Mutations in an 80-residue minibinder against a Legionella LuxR-like protein

The target was the transcription factor LuxR-like autoinducer-binding domain-containing protein from Legionella.

Target sequence: MIHDVPKRIFLPFDEKQELLFNKQLRPLNALGCDYFYYLVSDQTSKSKSYRFCTHEDWMTFYYEEKLIENDPLKRIVEKSNISVLPWNQASFMNKHEKQTMSGRSAFGLYNGVSIVSKFNNKNYIFVLATEHRDHDLARYLLLEKNYELKKLMHGCITSLEGWRA

Starting binder sequence: MSKKDKFAKAARKEFKERLKKDGFDSEDELVEFLRETAERFGVKLTEKELKKVAKKAMANEGQAALAAGMAQIKKILRNQ

Structure prediction before any mutation:
């Protein structure tokens, strides 16, 4: 079952590290998340950047259509002082950014939050979303489940970078 | 690559190319395009499924139309 198999991270981590990382994702369902995307952008070496995504179809389309060039969520968290962005608060620069968000919704990613942690010359980007149109996931995670969210984020980082990070 | 994967890849590319030129004048025209493409790759889609793809795509413009159409195609193929 393709949907029951975790997607591999696209950089060379061993199976033990990937297993530890996948264990950190166990609370996602209880947190109301139907989608999780994790990108670590190394600002000193592009080859050390890596990512993980639970939605293969959307990520395939996203990269094939080069939507990263017109992604308002990524732009705001990487190029501004905003480190936590509920998706309903994102401002769009043009119609192409609106179209990227519409595409995201077409793949079932209606509501979410984008979060970046910047340290050690890396951007640790977390994207959590729900397929439930009426659920304000960002408000829920930030106001009611903040401790669990921070624990998840910390575990994702440490499981893959716990040695000599 | 499976015939479903080949179909989805061809549909994305050709749908995109058609949208850049003149688009589609009606949902029926898009349904015919999808039917012919699916038949070319031996992929079976019902008329109801084809109409749903076309309806979702035509409710949007540009990149959003492509995204809506492809999202529905992928959903249909995943459930087969």
């Amino acid at each position: 079952m393709i949907h029951d198999v975790p997607k591999r991270i696209f950089l060379p981590f061993d199976e033990k590290q990937e297993l530890l990382f996948n264990k950190q994702l166990r609370p996602l369902n209880a947190l109301g998340c139907d989608y999780f995307y994790y990108l670590v952008s190394d600002q000193t070496s592009k080859s050390k950047s890596y990512r993980f995504c639970t939605h293969e179809d959307w990520m395939t389309f996203y990269y094939e259509e080069k939507l990263i060039e017109n992604d308002p969520l990524k732009r705001i968290v990487e190029k501004s002082n905003i480190s936590v962005l509920p998706w309903n608060q994102a401002s769009f620069m043009n119609k192409h950014e609106k179209q990227t968000m519409s595409g995201r919704s077409a793949f079932g990613l209606y509501n979410g939050v984008s979060i970046v942690s910047k340290f050690n010359n890396k951007n640790y980007i977390f994207v959590l979303a729900t397929e439930h149109r009426d659920h304000d996931l960002a408000r829920y995670l930030l106001l009611e489940k903040n401790y669990e969210l921070k624990k998840l984020m910390h575990g994702c980082i440490t499981s893959l970078e716990g040695w000599r990070a | 690559m499976s015939k479903k994967d080949k179909f989805a890849k061809a549909a994305r590319k050709e749908f995109k190319e058609r949208l850049k030129k003149d688009g589609f004048d009606s949902e029926d025209e898009l349904v015919e395009f999808l039917r012919e493409t699916a038949e070319r790759f031996g992929v079976k889609l019902t008329e109801k499924e084809l109409k749903k793809v076309a309806k979702k795509a035509m409710a949007n413009e540009g990149q959003a139309a492509l995204a809506a159409g492809m999202a529905q195609i992928k959903k249909i193929l995943r459930n087969q």

All structures and binding outcomes described here were computed predictions, not measurements.

1. The first design combined Glu61→Pro in a binder loop with Gln63→Pro, Lys74→Ile and Arg78→Lys in helix 4. Originally, Glu61 grazed target Gln99, Gln63 hydrogen-bonded to target Glu65 and lay against Leu67 and Gln99, and Lys74 and Arg78 met target Asp57, the latter through a salt bridge. Per the model, the set probably impaired recognition severely, and it was discarded. Ile74 reached target Phe107 and Lys78 kept the bridge, but Pro63 touched only target Gln99. The lost hydrogen bond may have contributed, although no mutation was isolated.

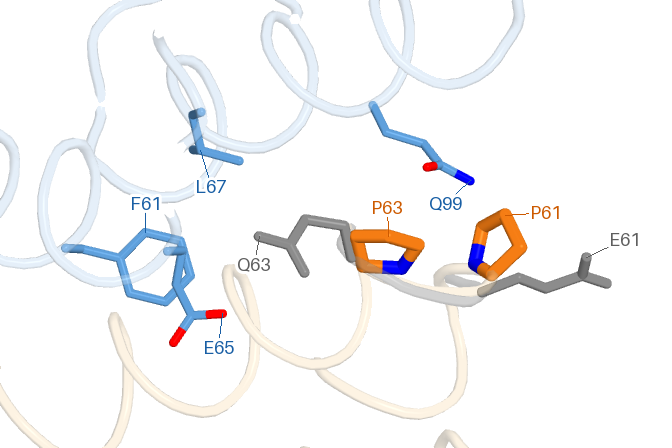
Binder Gln63→Pro and Glu61→Pro, with old side chains in gray, new ones in orange, and target Phe61, Glu65, Leu67 and Gln99 in blue. Only one of the repeated predictions is pictured each time, with dashes for its possible hydrogen bonds; some don't hold up in repeat predictions, and the text doesn't count them.

2. Lys74→Phe replaced the helix 4 lysine that rested against target Asp57. The prediction was for weaker binding, so the starting sequence remained the working design. Phe74 touched target Asp57 and Phe107, but binder Gln63 lost its hydrogen bond and binder Ala64 left target Gln99. These distant losses may have outweighed the aromatic contact.

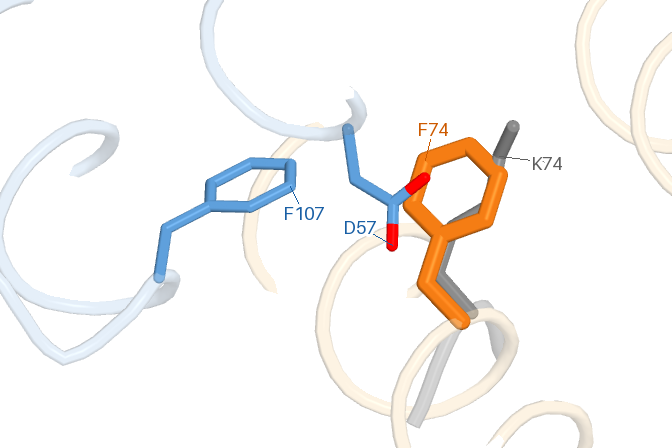
Binder Lys74→Phe beside target Asp57 and Phe107.

3. Lys74→Tyr put a phenol ring in place of the same lysine next to target Asp57. The model flagged a possible affinity gain, and this became the working design. Tyr74 contacted target Ile2, Asp57 and Phe107, and binder Lys9 formed a salt bridge with target Glu64, although binder Gln63, Ala64 and Ala67 lost some packing. The advantage may have come from adding ring contacts while preserving the Gln63 hydrogen bond.

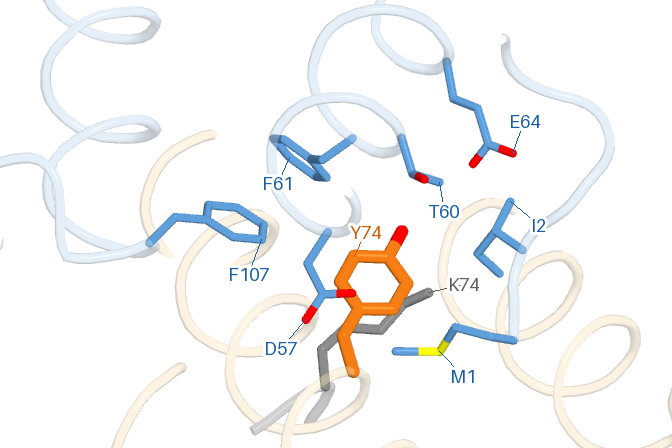
Binder Lys74→Tyr among target residues including Ile2, Asp57 and Phe107.

4. Asp5→Glu lengthened a helix 1 residue that lay against target Met1 and Ile2 and hydrogen-bonded to their backbone. In essence, the mutation left predicted binding about where it was, and it was not kept. Glu5 made no persistent target contact, suggesting that the aspartate's hold on the end of the target chain contributed little.

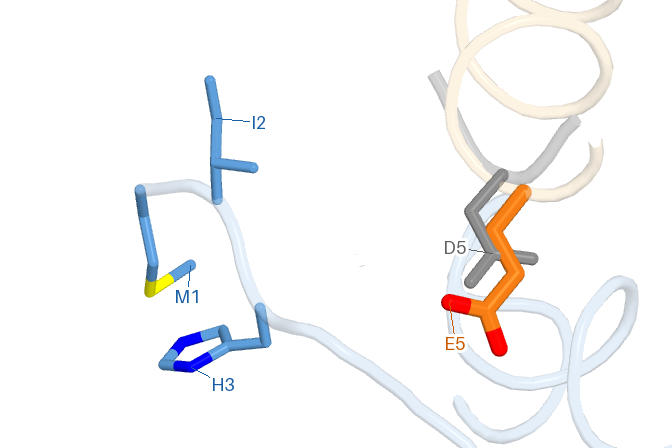
Binder Asp5→Glu near target Met1, Ile2 and His3.

5. Tyr74→Ser removed the helix 4 ring that touched target Ile2, Asp57 and Phe107. According to the model, this probably impaired recognition, and Tyr74 stayed. Ser74 reached only target Asp57. Binder Ala71 gained contact with target Ala106, but the binder's Lys9 salt bridge and Gln63 hydrogen bond disappeared. Serine was probably too small to cover the same surface.

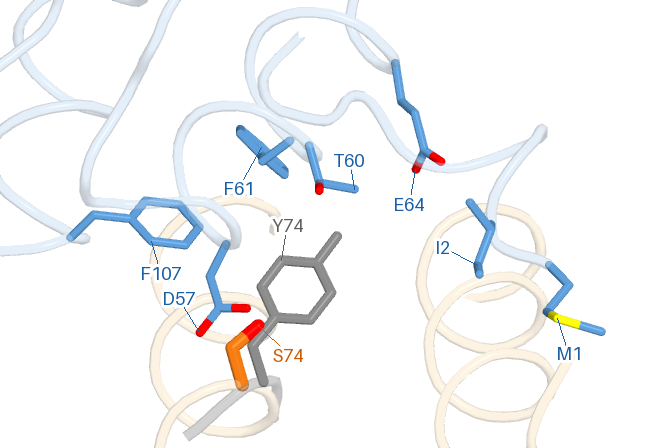
Binder Tyr74→Ser with nearby target residues including Ile2, Asp57 and Phe107.

6. Tyr74→Ile exchanged that same ring for a branched aliphatic side chain. The model's call was that binding went down, and the mutation was dropped. Ile74 touched only target Asp57, and the binder's Lys9 bridge was again lost, as was packing between binder Arg12 and target Glu65. Hydrophobicity alone apparently could not replace the ring's shape and reach.

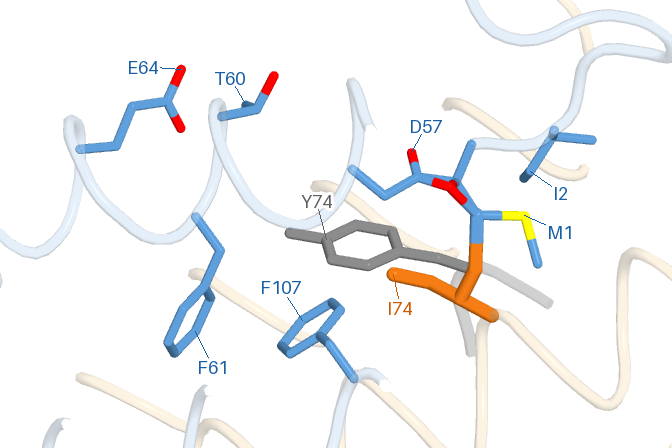
Binder Tyr74→Ile facing the target surface around Ile2, Asp57 and Phe107.

7. Arg12→Tyr replaced the helix 1 arginine that formed salt bridges with target Glu64 and Glu65. The prediction flagged a possible affinity loss, and Arg12 was retained. Tyr12 lay against target Phe61 and both glutamates and hydrogen-bonded to Glu65, while binder Lys16 and Leu66 lost packing with that residue. A neutral ring seemed a poor substitute for a positive charge at this acidic patch.

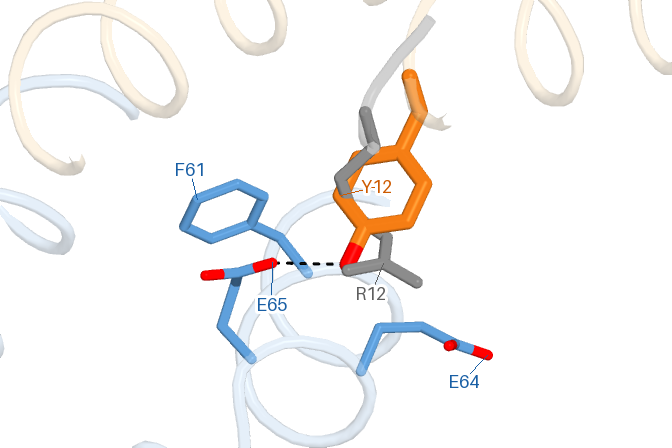
Binder Arg12→Tyr beside target Phe61, Glu64 and Glu65.

8. This design combined Lys4→Met, Asp5→Ile and Lys16→Asn in helix 1 with Ala68→Met in helix 4. Lys4 had no stable target contact, Asp5 held target Met1 and Ile2, Lys16 formed a salt bridge with target Glu65, and Ala68 brushed target Ala106. The net effect was a large drop in predicted binding, and the set was rejected. The binder could not be placed reliably, so no new contacts explained the result. Charge loss at position 16 and crowding at 68 were possible causes.

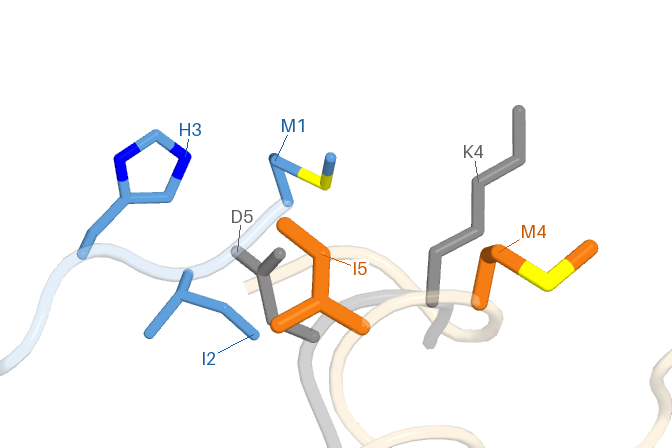
Binder Asp5→Ile and Lys4→Met, overlaid on the earlier design's pose, near target Met1, Ile2 and His3.

9. Gln63→Ile replaced the helix 4 amide that hydrogen-bonded to target Glu65 and touched Gln99. Per the model, it probably enhanced recognition, and it joined Tyr74 in the working design. Ile63 nestled against target Phe61, Glu65, Leu67 and Gln99, while binder Ala64, Ala67 and Ala71 regained contact with target Gln99, Gly103 and Ala106, respectively. Better nonpolar seating of helix 4 probably outweighed losing the hydrogen bond and the binder's Lys9 bridge.

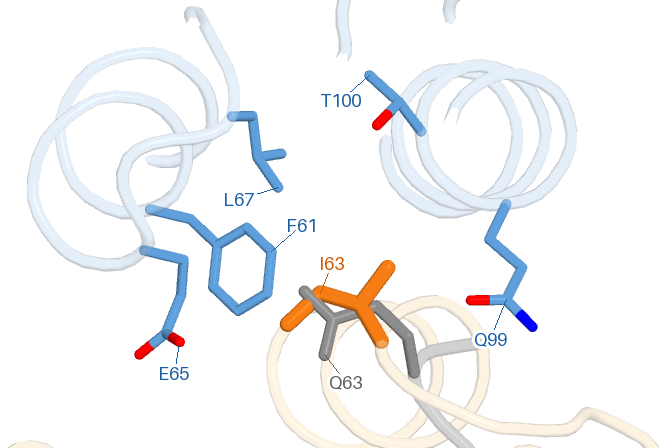
Binder Gln63→Ile among target Phe61, Glu65, Leu67, Gln99 and Thr100.

10. Tyr74→Phe removed the hydroxyl from a ring that now touched target Asp57 and Phe107 but no longer Ile2. Predicted binding came out roughly flat, and Tyr74 stayed. Phe74 made the same contacts, suggesting that the ring sufficed here. Phenylalanine may have fared differently in design 2 because that background had a Gln63 hydrogen bond to lose.

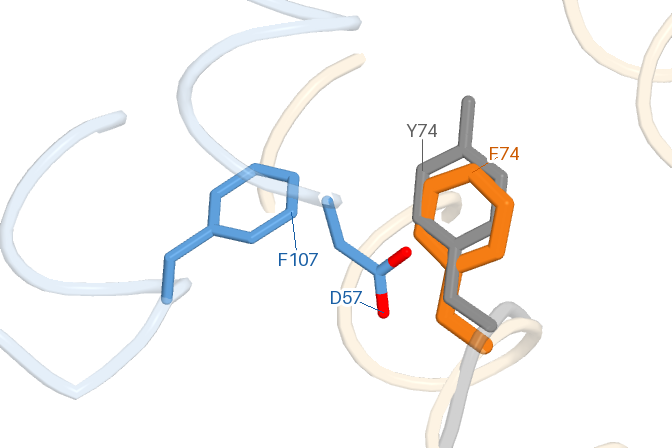
Binder Tyr74→Phe beside target Asp57 and Phe107.

11. Ala71→Val enlarged a helix 4 residue seated against target Ala106 and Phe107. The model flagged a possible large loss of affinity, and alanine was retained. Val71 kept only target Phe107, and binder Met70 lost target Phe61, although binder Arg12, Ala64 and Ala67 gained contacts. The branched side chain probably did not fit where the helices approached closely.

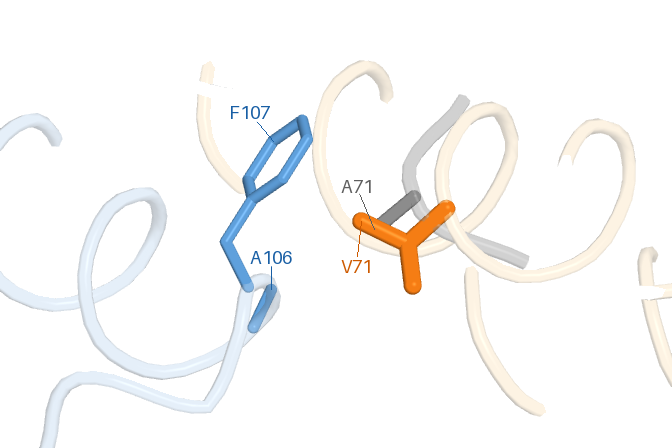
Binder Ala71→Val against target Ala106 and Phe107.

12. Asn60→Glu in a binder loop accompanied Leu66→Val and Gly69→Tyr in helix 4. Of the original residues, only Leu66 consistently touched the target, at Phe61 and Glu65. Together the mutations boosted predicted binding, and all entered the working design. Glu60 grazed target Ser102, Val66 kept only target Phe61, and Tyr69 made no lasting contact, while binder Arg12 gained packing against target Phe61. These modest changes did not clearly explain the gain or single out a mutation.

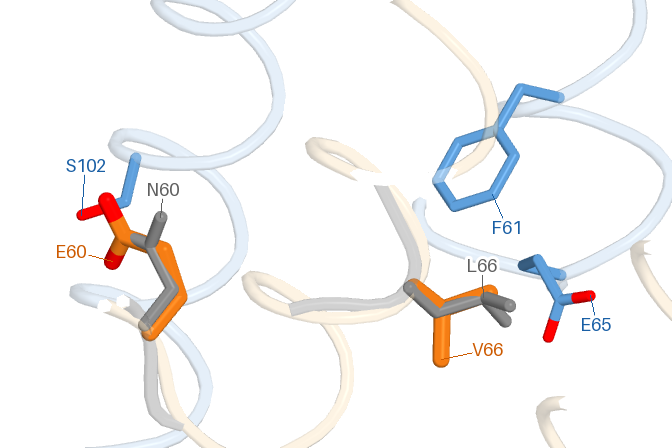
Binder Leu66→Val and Asn60→Glu with target Phe61, Glu65 and Ser102.

13. Lys9→Glu and Lys16→His in helix 1 were combined with Leu30→Val and Phe33→Leu in helix 2. Only Lys16 engaged the target at this stage, through packing and a salt bridge with Glu65. By the model's estimate, the set probably enhanced recognition, and it was carried forward. His16 lay against target Glu65 and hydrogen-bonded to it, while the others remained without stable contacts. The gain could have reflected this exchange or changes within the binder itself.

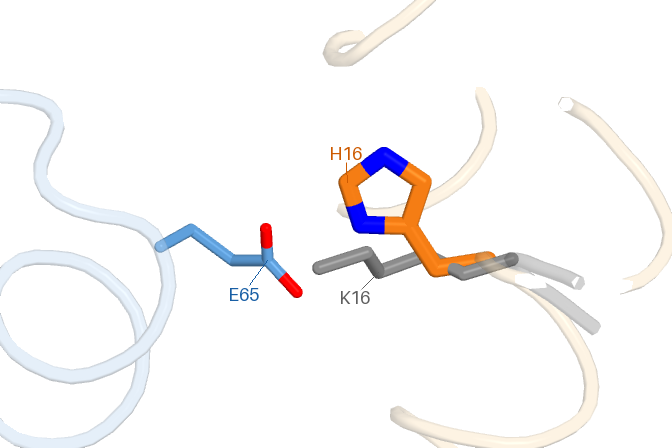
Binder Lys16→His beside target Glu65.

14. Ala67→Ile added bulk where helix 4 met target Phe61 and Gly103. The prediction was for much weaker binding, and Ala67 stayed. Ile67 additionally reached target Gln99 and Ser102, but the binder shifted. Its Arg12 lost the salt bridge to target Glu65, and its Glu9 approached the like-charged target Asp57. The space over the glycine was probably too shallow for isoleucine.

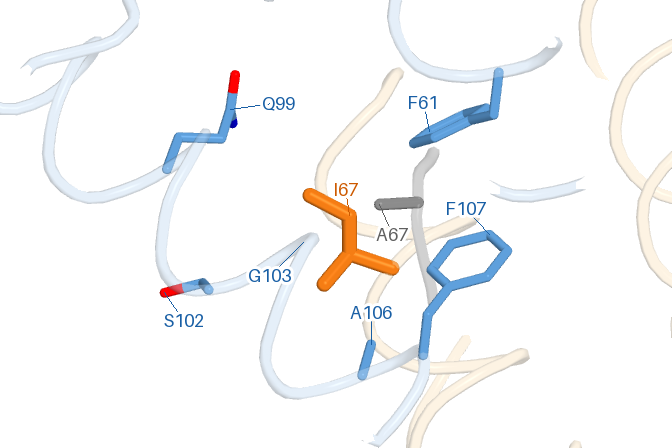
Binder Ala67→Ile among target Phe61, Gln99, Ser102, Gly103, Ala106 and Phe107.

15. Arg12→His in helix 1 was combined with Val66→Tyr, Met70→Trp and Tyr74→Arg in helix 4. Arg12, Val66 and Met70 all touched target Phe61, Arg12 also bridged target Glu64 and Glu65, and Tyr74 met target Asp57 and Phe107. The model indicated a possible affinity loss, and the working design was unchanged. Tyr66 and Trp70 broadened their contacts, and Arg74 formed a salt bridge with target Asp57 but left Phe107. His12 disengaged, and binder His16 lost its hydrogen bond. Losing the Arg12 bridges plausibly contributed, consistent with design 7.

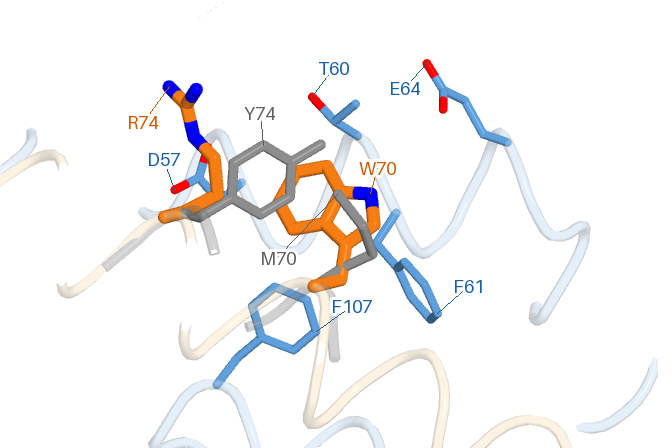
Binder Met70→Trp and Tyr74→Arg with target Asp57, Thr60, Phe61, Glu64 and Phe107.

Design 13 was the best overall, with a confidently modelled interface and far better predicted binding than the start. It carried Lys9→Glu, Lys16→His, Leu30→Val, Phe33→Leu, Asn60→Glu, Gln63→Ile, Leu66→Val, Gly69→Tyr and Lys74→Tyr.

Final binder sequence: MSKKDKFAEAARKEFHERLKKDGFDSEDEVVELLRETAERFGVKLTEKELKKVAKKAMAEEGIAAVAAYMAQIYKILRNQ

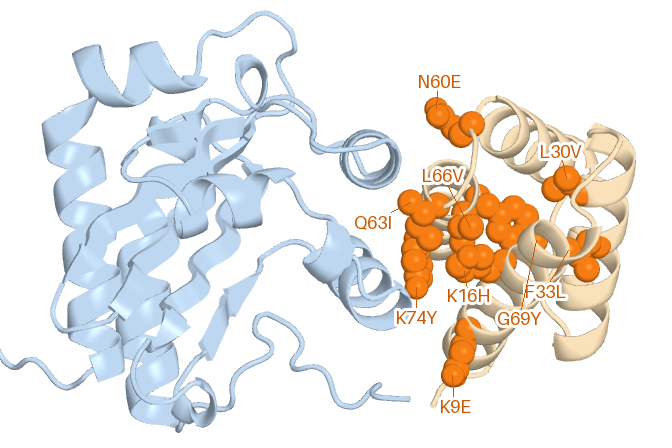
The final complex, with the target in pale blue, the binder in pale orange, and side chains that differ from the start as orange spheres.

The predictions favored a binder that laid a closely fitting, mostly nonpolar helix 4 across target Phe61, Gly103, Ala106 and Phe107. On the binder, this meant isoleucine at 63, near target Leu67 and Gln99, and small alanines at 67 and 71. Position 74 favored tyrosine against target Asp57 and Phe107, with phenylalanine comparable once Ile63 was present. Binder Val66 and Met70 covered target Phe61, and binder Arg78 paired with target Asp57, although none was tested alone.

From helix 1, the predictions favored arginine at 12 against target Glu64 and Glu65, accompanied by a polar partner for Glu65 at 16, which was histidine in the best design. They disfavored branched bulk at 67 or 71, serine or isoleucine in place of Tyr74, and removal of the Arg12 charge, even when a replacement made new contacts.